Q: What is the target, and where is its site?

A: It is the bacterial UPF0102 protein EYP17_01920, possibly just one domain of it. The site spans a helical surface near the N-terminus and neighboring strands and loops.

Q: The target sequence is: MKRTERGKFGEDVAVRWLEGKGIKILAKNFKVRGGEVDLVAQEGDVLAFVEVKTGRPWAFGPPESWVTPRKRKHLVRAARSYLAKNPWDGEVRFDVLAVEVRGDEVHVRHLRDAFRPE

The starting nanobody, numbered sequentially like the target, is: QVQLQESGGGLVQAGGSLRLSCAASGSILSLNSAGWYRQAPGKQREFVAISYSDRNFYAGSVKGRFTISRDNAKNTVYLQMNSLEPEDTAVYYCNVIANGNSYWGQGTQVTVSA

Backbone model:
Amino acid sequence: MKRTERGKFGEDVAVRWLEGKGIKILAKNFKVRGGEVDLVAQEGDVLAFVEVKTGRPWAFGPPESWVTPRKRKHLVRAARSYLAKNPWDGEVRFDVLAVEVRGDEVHVRHLRDAFRPE
Amino acid sequence: QVQLQESGGGLVQAGGSLRLSCAASGSILSLNSAGWYRQAPGKQREFVAISYSDRNFYAGSVKGRFTISRDNAKNTVYLQMNSLEPEDTAVYYCNVIANGNSYWGQGTQVTVSA
Repeated sequence: MKRTERGKFGEDVAVRWLEGKGIKILAKNFKVRGGEVDLVAQEGDVLAFVEVKTGRPWAFGPPESWVTPRKRKHLVRAARSYLAKNPWDGEVRFDVLAVEVRGDEVHVRHLRDAFRPE
Repeated sequence: QVQLQESGGGLVQAGGSLRLSCAASGSILSLNSAGWYRQAPGKQREFVAISYSDRNFYAGSVKGRFTISRDNAKNTVYLQMNSLEPEDTAVYYCNVIANGNSYWGQGTQVTVSA
């Protein structure tokens, strides 16, 4: 599977995974200068900014390493821009959704509250 | 708008087979991804299989036993389920991504008796 096709596949899988859990997708591929988030999702009273990672299981490393400090800054910047246009009174959360692919086998891991901005 | 109708569920003994169908109708400009999910009593809905572009993908628990396929002329996706086990008992849901949006069917019950 080509790199760009893998990214789109991963996002499609992520949307289905979240919707299957009763989580509503509010935005896809929200971009601002210096920031980007793959999905903005609502789980009850929580607004989640979700990073989707797609790859082989052994390429991910431990969960705590899934979002680098630089990526955290980019995610937070995107979240702040989104919230300026879309005020939210409830909890805000940053998640990672790992789409693990091995041959024709897919497994999804959802890490809620992967990091806190401060 | 897209509507999905699943069919083919029922009661079968362990070791048996069933074939599920999911017919998609409505305003379909592009259909690139279709799949099957299932929800057992008291559990959350879980991934079973996806047909994406020209490739098929499976959850590890069903690989080798289940086969997803598509008939694009009929906008229909199928799930052939062989070597069924009691643990496969669930409501099976069809999902498609069409015109940039995700759509879910109402589900069809599969019950596998020991």

How do they meet?

A: All structures and effects here come from computation, not experiment. The binder's Ser33, Tyr37, Asn95, Ile97 and Trp104 surround target Arg16. In CDR2, Tyr52 rests on target Lys8, Phe9 and Asp12, while Phe57 lies against Met1, Phe9, Val101, Asp104 and Val106.

Q: What happens with binder Tyr52 to Lys, Arg55 to Gly and Ser102 to Lys?

A: Predicted binding is much weaker, and no reliable pose emerges. Losing Tyr52's ring against target Phe9 and Ser102's hydrogen bond to target Glu19 could both matter. The starting design remains the current lead.

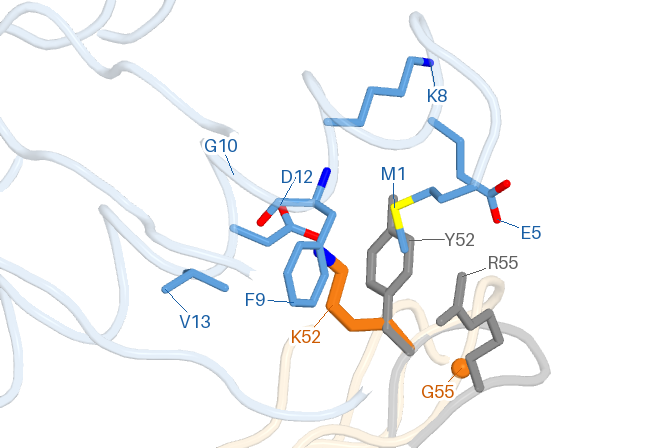
Tyr52 to Lys and Arg55 to Gly on the earlier pose near target Met1, Phe9 and Asp12, with old side chains gray, new ones orange and target residues blue. Throughout, dashed lines are the polar contacts of just the one model drawn; the text goes by what most predictions agree on, which may be fewer bonds.

Q: And Arg55 to Asn with Asn56 to Asp?

A: This mutant underperforms in silico, with an uncertain pose. These CDR2 residues only graze the target, but the added negative charge may suit nearby target Asp104 poorly.

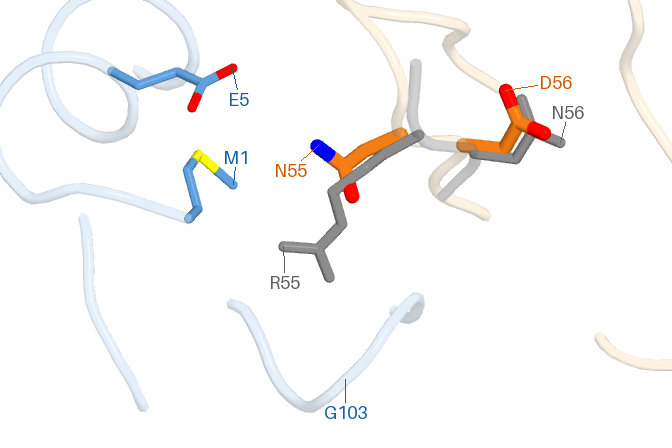
Arg55 to Asn and Asn56 to Asp near target Met1, Glu5 and Gly103.

Q: What about Tyr52 to Trp, Ile97 to Lys and Ser102 to Thr?

A: Predicted binding is stronger, and this becomes the current lead. Trp52 covers the same target Lys8, Phe9 and Asp12 with a larger ring, plausibly fitting better. In CDR3, Lys97 and Thr102 make only light contact, and hydrogen bonds from positions 100 and 102 disappear. No single change can be credited.

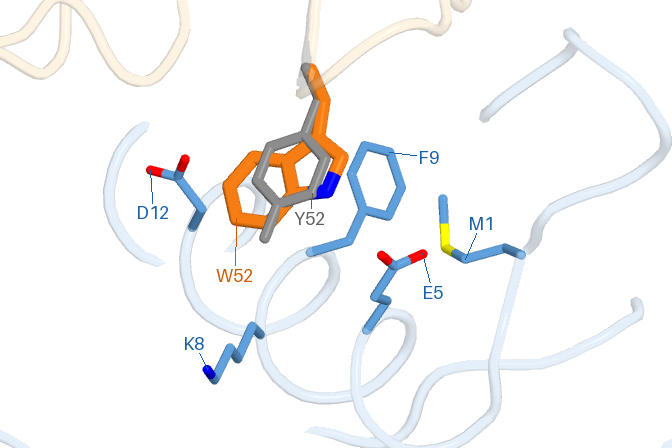
Tyr52 to Trp beside target Lys8, Phe9 and Asp12.

Q: Tyr58 to Arg with Val96 to Ile?

A: The pair is computed to be unfavorable. Arg58 keeps the backbone hydrogen bonds to target Asp104 and Val106 and forms a salt bridge with Asp104. However, binder Lys63 switches from Asp104 to Glu105, and binder Trp104 loses its hydrogen bond to Glu19. The new bridge may merely replace an old one.

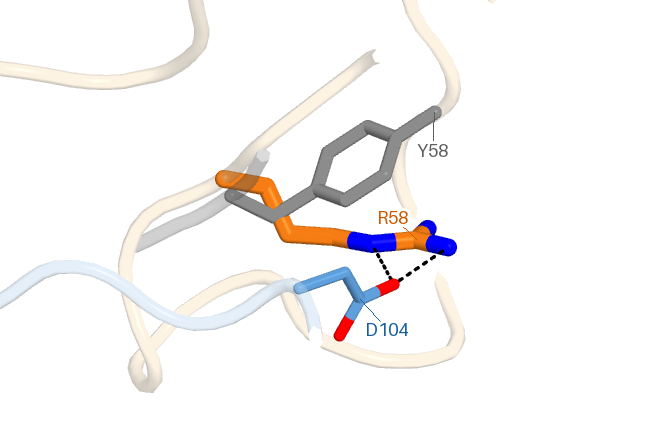
Tyr58 to Arg beside target Asp104.

Q: In CDR1, Ser33 to Asp and Ala34 to Glu?

A: The mutant is less likely to bind, by the model. Ser33's side chain hydrogen-bonds to target Asp12 and Arg16. Asp33 keeps only the backbone bond to Arg16 and probably repels Asp12, while Glu34 hardly reaches Arg16.

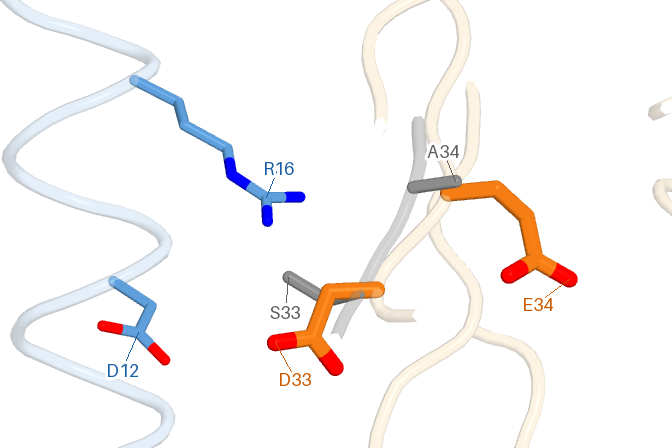
Ser33 to Asp and Ala34 to Glu near target Asp12 and Arg16.

Q: How do Phe57 to Asn, Val96 to Ile and Lys97 to Gly fare?

A: They are predicted to diminish binding sharply, leaving no dependable pose. Small, polar Asn seems a poor substitute for a ring nestled among target Met1, Phe9, Val101 and Val106.

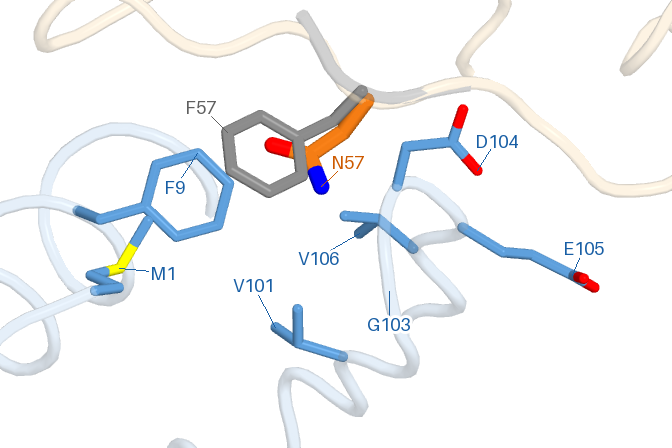
Phe57 to Asn on the earlier pose near target Phe9, Val101 and Val106.

Q: Trp52 to Tyr, Tyr58 to Ile and Lys97 to Ile?

A: Predicted binding is far weaker, and the pose is unresolved. Two changes restore starting residues, so suspicion falls on Ile58, which removes the ring lying against target Asp104.

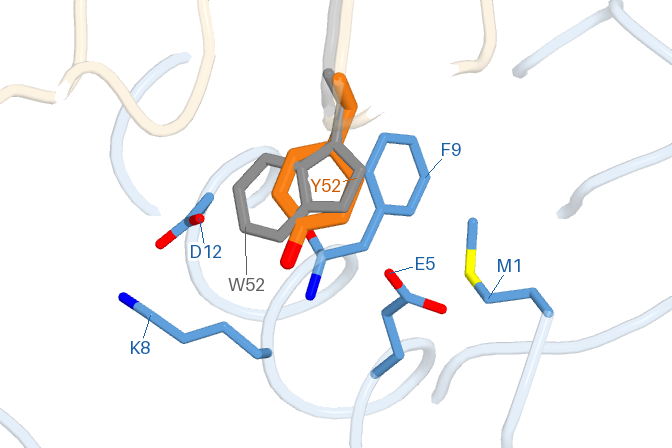
Trp52 to Tyr near target Lys8, Phe9 and Asp12.

Q: What of Arg55 to Asn, Phe57 to Met and Ala59 to Lys?

A: This combination underperforms in silico. The nanobody docks differently, with Met57 against target Trp66 and Arg109, and Asn55 against Arg109 and Leu111. Phe57 may help hold the original orientation.

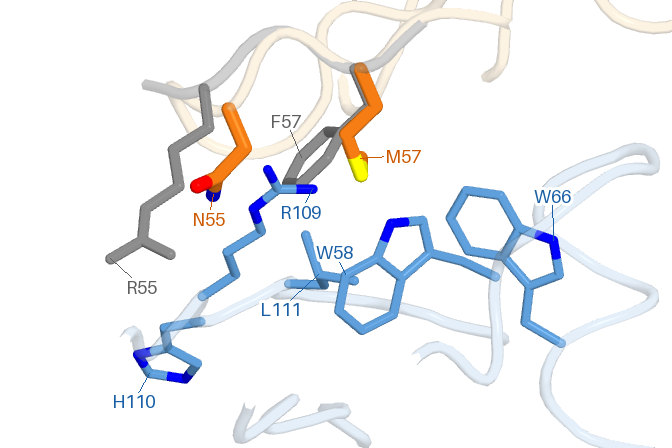
Phe57 to Met and Arg55 to Asn near target Trp66, Arg109 and Leu111, with the old binder laid onto the mutant's pose.

Q: Trp52 to Tyr, Asn56 to Asp and Phe57 to Tyr?

A: Predicted binding is weaker. Tyr57 keeps the same neighbors, while Tyr52 gains a hydrogen bond to target Phe9's backbone but stops packing against Lys8. Reduced coverage, or Asp56's charge near target Asp104, might be responsible.

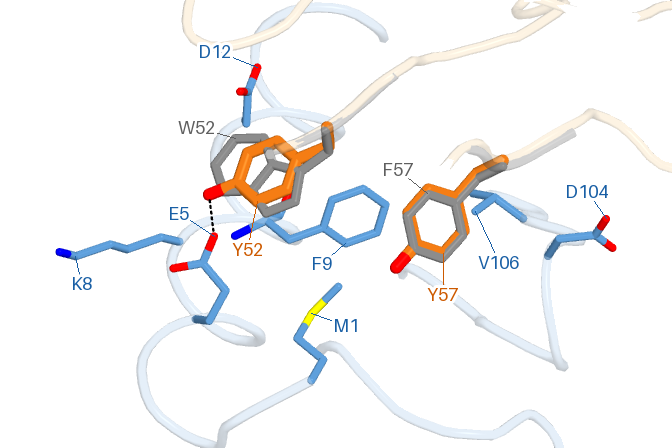
Phe57 to Tyr and Trp52 to Tyr near target Phe9, Asp12 and Val106.

Q: Tyr58 to Asp, Val96 to Leu and Thr102 to Ala?

A: The mutant is much less likely to bind, by the model, and has no trustworthy pose. Asp58 would replace a ring with negative charge beside target Asp104 and Glu105, a likely mismatch.

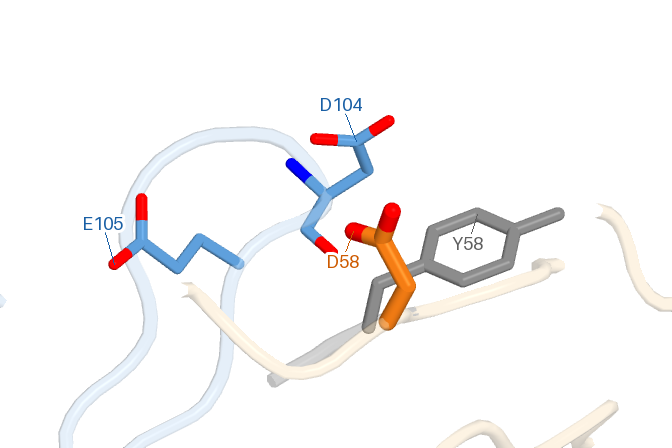
Tyr58 to Asp on the earlier pose near target Asp104 and Glu105.

Q: And Ile28 to Gly with Asn56 to Gln?

A: This mutant outperforms in silico and becomes the current lead. Position 28 in CDR1 makes no lasting contact, and Gln56, like Asn, only brushes target Asp104. Elsewhere, binder Tyr37 gains packing and a hydrogen bond with target Trp17, and Thr102 settles against Glu19, suggesting an indirect effect.

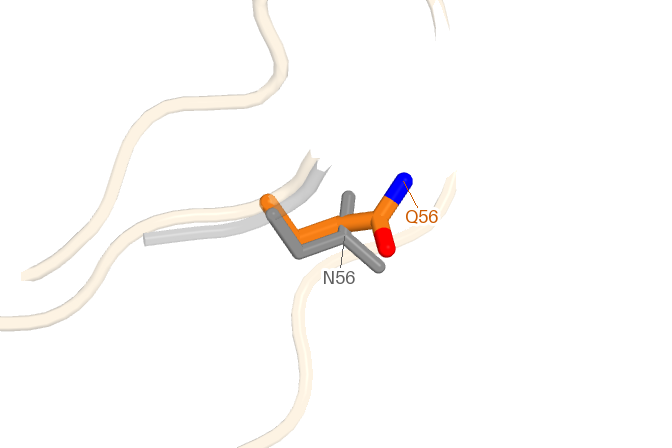
Asn56 to Gln, with no target residue close enough to draw.

Q: Ser33 to Thr, Arg55 to Asn and Tyr58 to Asp?

A: These are computed to be strongly unfavorable, with no credible pose. Asp58 again would face an acidic patch, and Thr33's extra methyl could disturb the bonds to target Asp12 and Arg16.

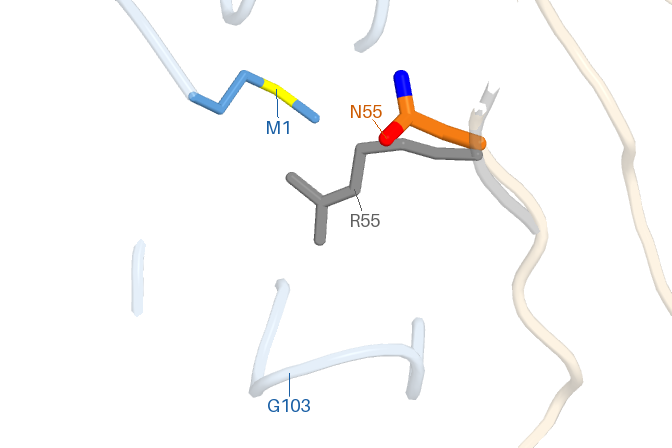
Arg55 to Asn on the earlier pose near target Met1 and Gly103.

Q: What about Arg55 to Leu, Tyr58 to Ala and Gly100 to Phe?

A: Predicted binding is much weaker, and the placement is uncertain. Ala58 removes the ring against target Asp104, and Phe100 may distort the CDR3 backbone that hydrogen-bonds to target Lys28.

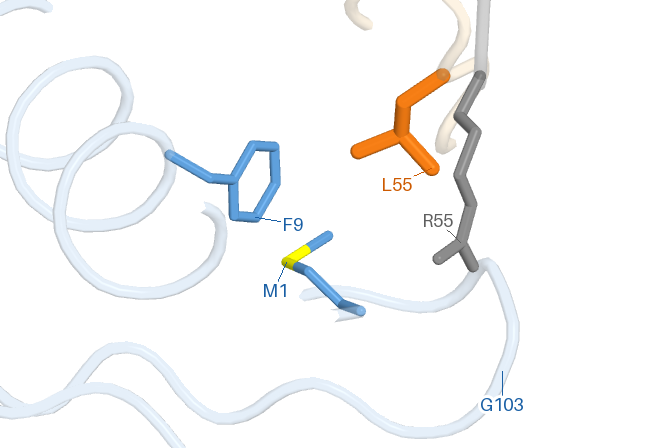
Arg55 to Leu on the earlier pose near target Met1, Phe9 and Gly103.

Q: Val96 to Phe with Gly100 to Trp?

A: The pair underperforms heavily in silico. Phe96 still only skims target Arg16, and Trp100 loses the backbone hydrogen bond to Lys28. The extra bulk finds no new packing and may strain CDR3.

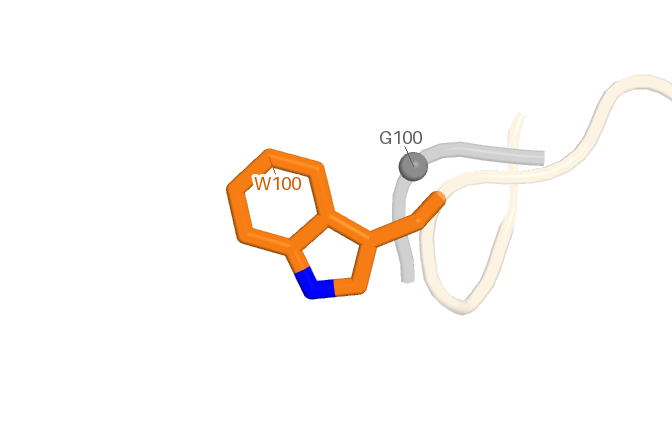
Gly100 to Trp, with no target residue close enough to draw.

Q: Arg55 to Asn with Tyr58 to Leu?

A: This is predicted to diminish binding greatly, and no pose is reliable. Leu may not replace a flat ring against target Asp104, although Arg55's loss confounds the comparison.

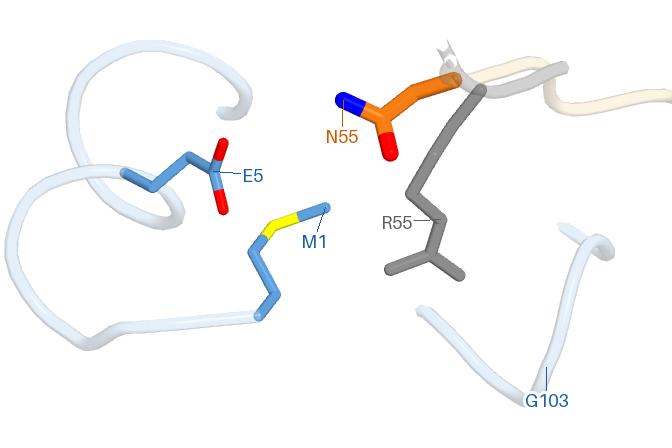
Arg55 to Asn on the earlier pose near target Met1, Glu5 and Gly103.

Q: How about Phe57 to Leu and Thr102 to Arg?

A: The mutant is far less likely to bind, by the model, with its pose in doubt. Leu may underfill the hydrophobic patch around target Phe9. Arg102 could in principle pair with target Glu19, but would also approach Arg16.

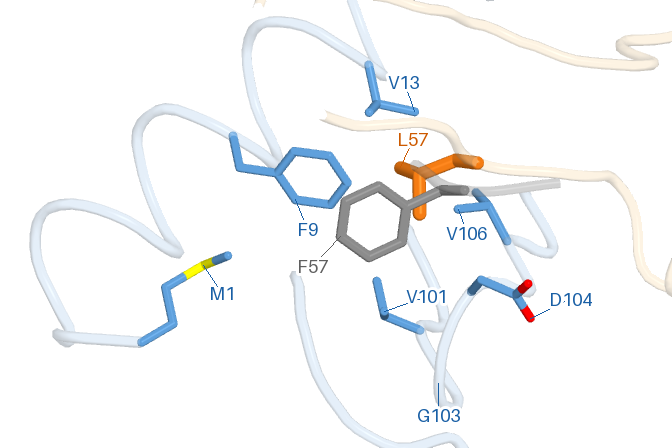
Phe57 to Leu near target Phe9, Val13, Val101 and Val106.

Q: Trp52 to Gln with Thr102 to Arg?

A: Predicted binding is far weaker, without a settled pose. In the current lead, Trp52 spans target Glu5, Lys8, Phe9 and Asp12 and hydrogen-bonds to Asp12. Gln offers much less surface, though Arg102 may share the blame.

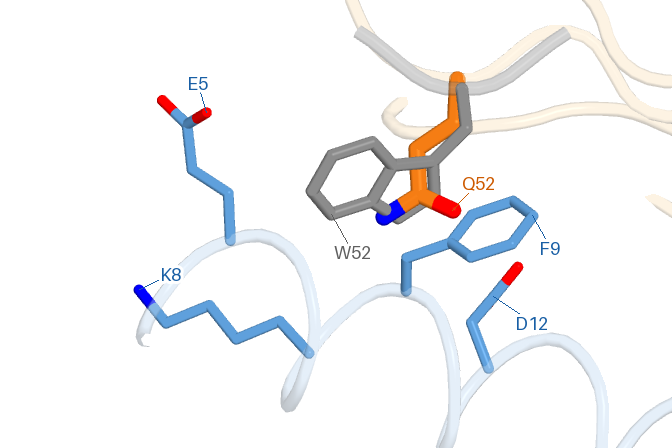
Trp52 to Gln near target Glu5, Lys8, Phe9 and Asp12.

Q: Asn32 to Asp, Tyr58 to Phe and Asn99 to Gly?

A: Together they are predicted to boost binding, giving a new current lead. Phe58 preserves the backbone bonds and the packing on target Asp104, so the hydroxyl appears dispensable. Gly99 makes no lasting contact, and Asp32 brings like charge near target Asp12. These contacts do not explain the gain.

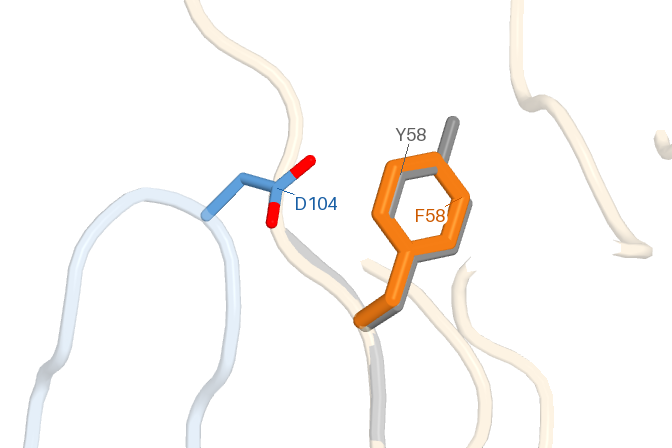
Tyr58 to Phe beside target Asp104.

Q: Phe57 to Ile, Val96 to Asp and Thr102 to Gly?

A: The set is computed to be highly unfavorable and yields no dependable pose. Ile57 gives up the ring against target Phe9, while Asp96 puts charge at a position that may support the nanobody's fold.

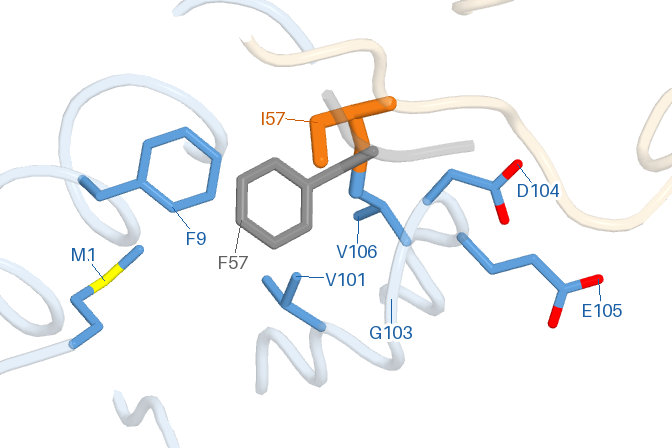
Phe57 to Ile near target Phe9, Val101 and Val106.

Q: Which design is best overall?

A: The mutant that adds Asp32, Phe58 and Gly99, carrying forward Gly28, Trp52, Gln56, Lys97 and Thr102. Its modelled interface is confident, and predicted binding is much stronger than at the start.

Its sequence is: QVQLQESGGGLVQAGGSLRLSCAASGSGLSLDSAGWYRQAPGKQREFVAISWSDRQFFAGSVKGRFTISRDNAKNTVYLQMNSLEPEDTAVYYCNVKAGGNTYWGQGTQVTVSA

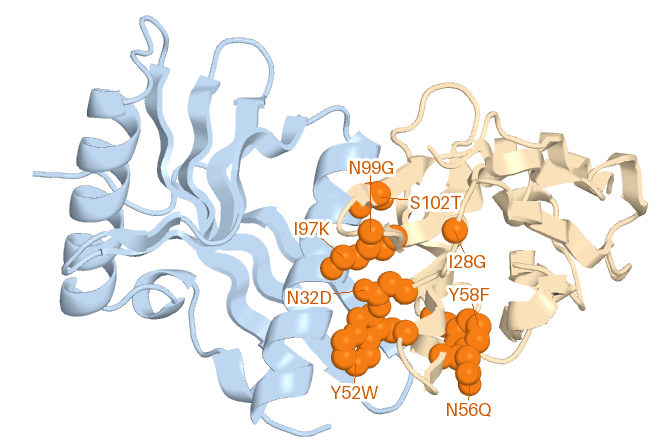
The final complex, with the target pale blue, the binder pale orange and side chains that differ from the start as orange spheres.

Q: What does this target want from a binder?

A: The predictions favor aromatic rings in CDR2: Trp52 along the target helix at Phe9 and Asp12, Phe57 in the hydrophobic patch, and Phe or Tyr at 58, whose backbone pairs with target Asp104 and Val106. Around target Arg16, they favor small, polar Ser33 and Asn95, flanked by aromatic Tyr37 and Trp104. Binder Lys63 and Lys97 supply positive charge for target Asp104 and Asp12, and Gly100 offers its backbone to Lys28.

They disfavor losing those rings, placing acids at 33, 56 or 58, adding bulk at 100, and putting long basic side chains at 102. Every mutant replacing Arg55 or Val96 also underperforms in silico, despite their slight contacts. Because changes always come in groups, these preferences remain inferences.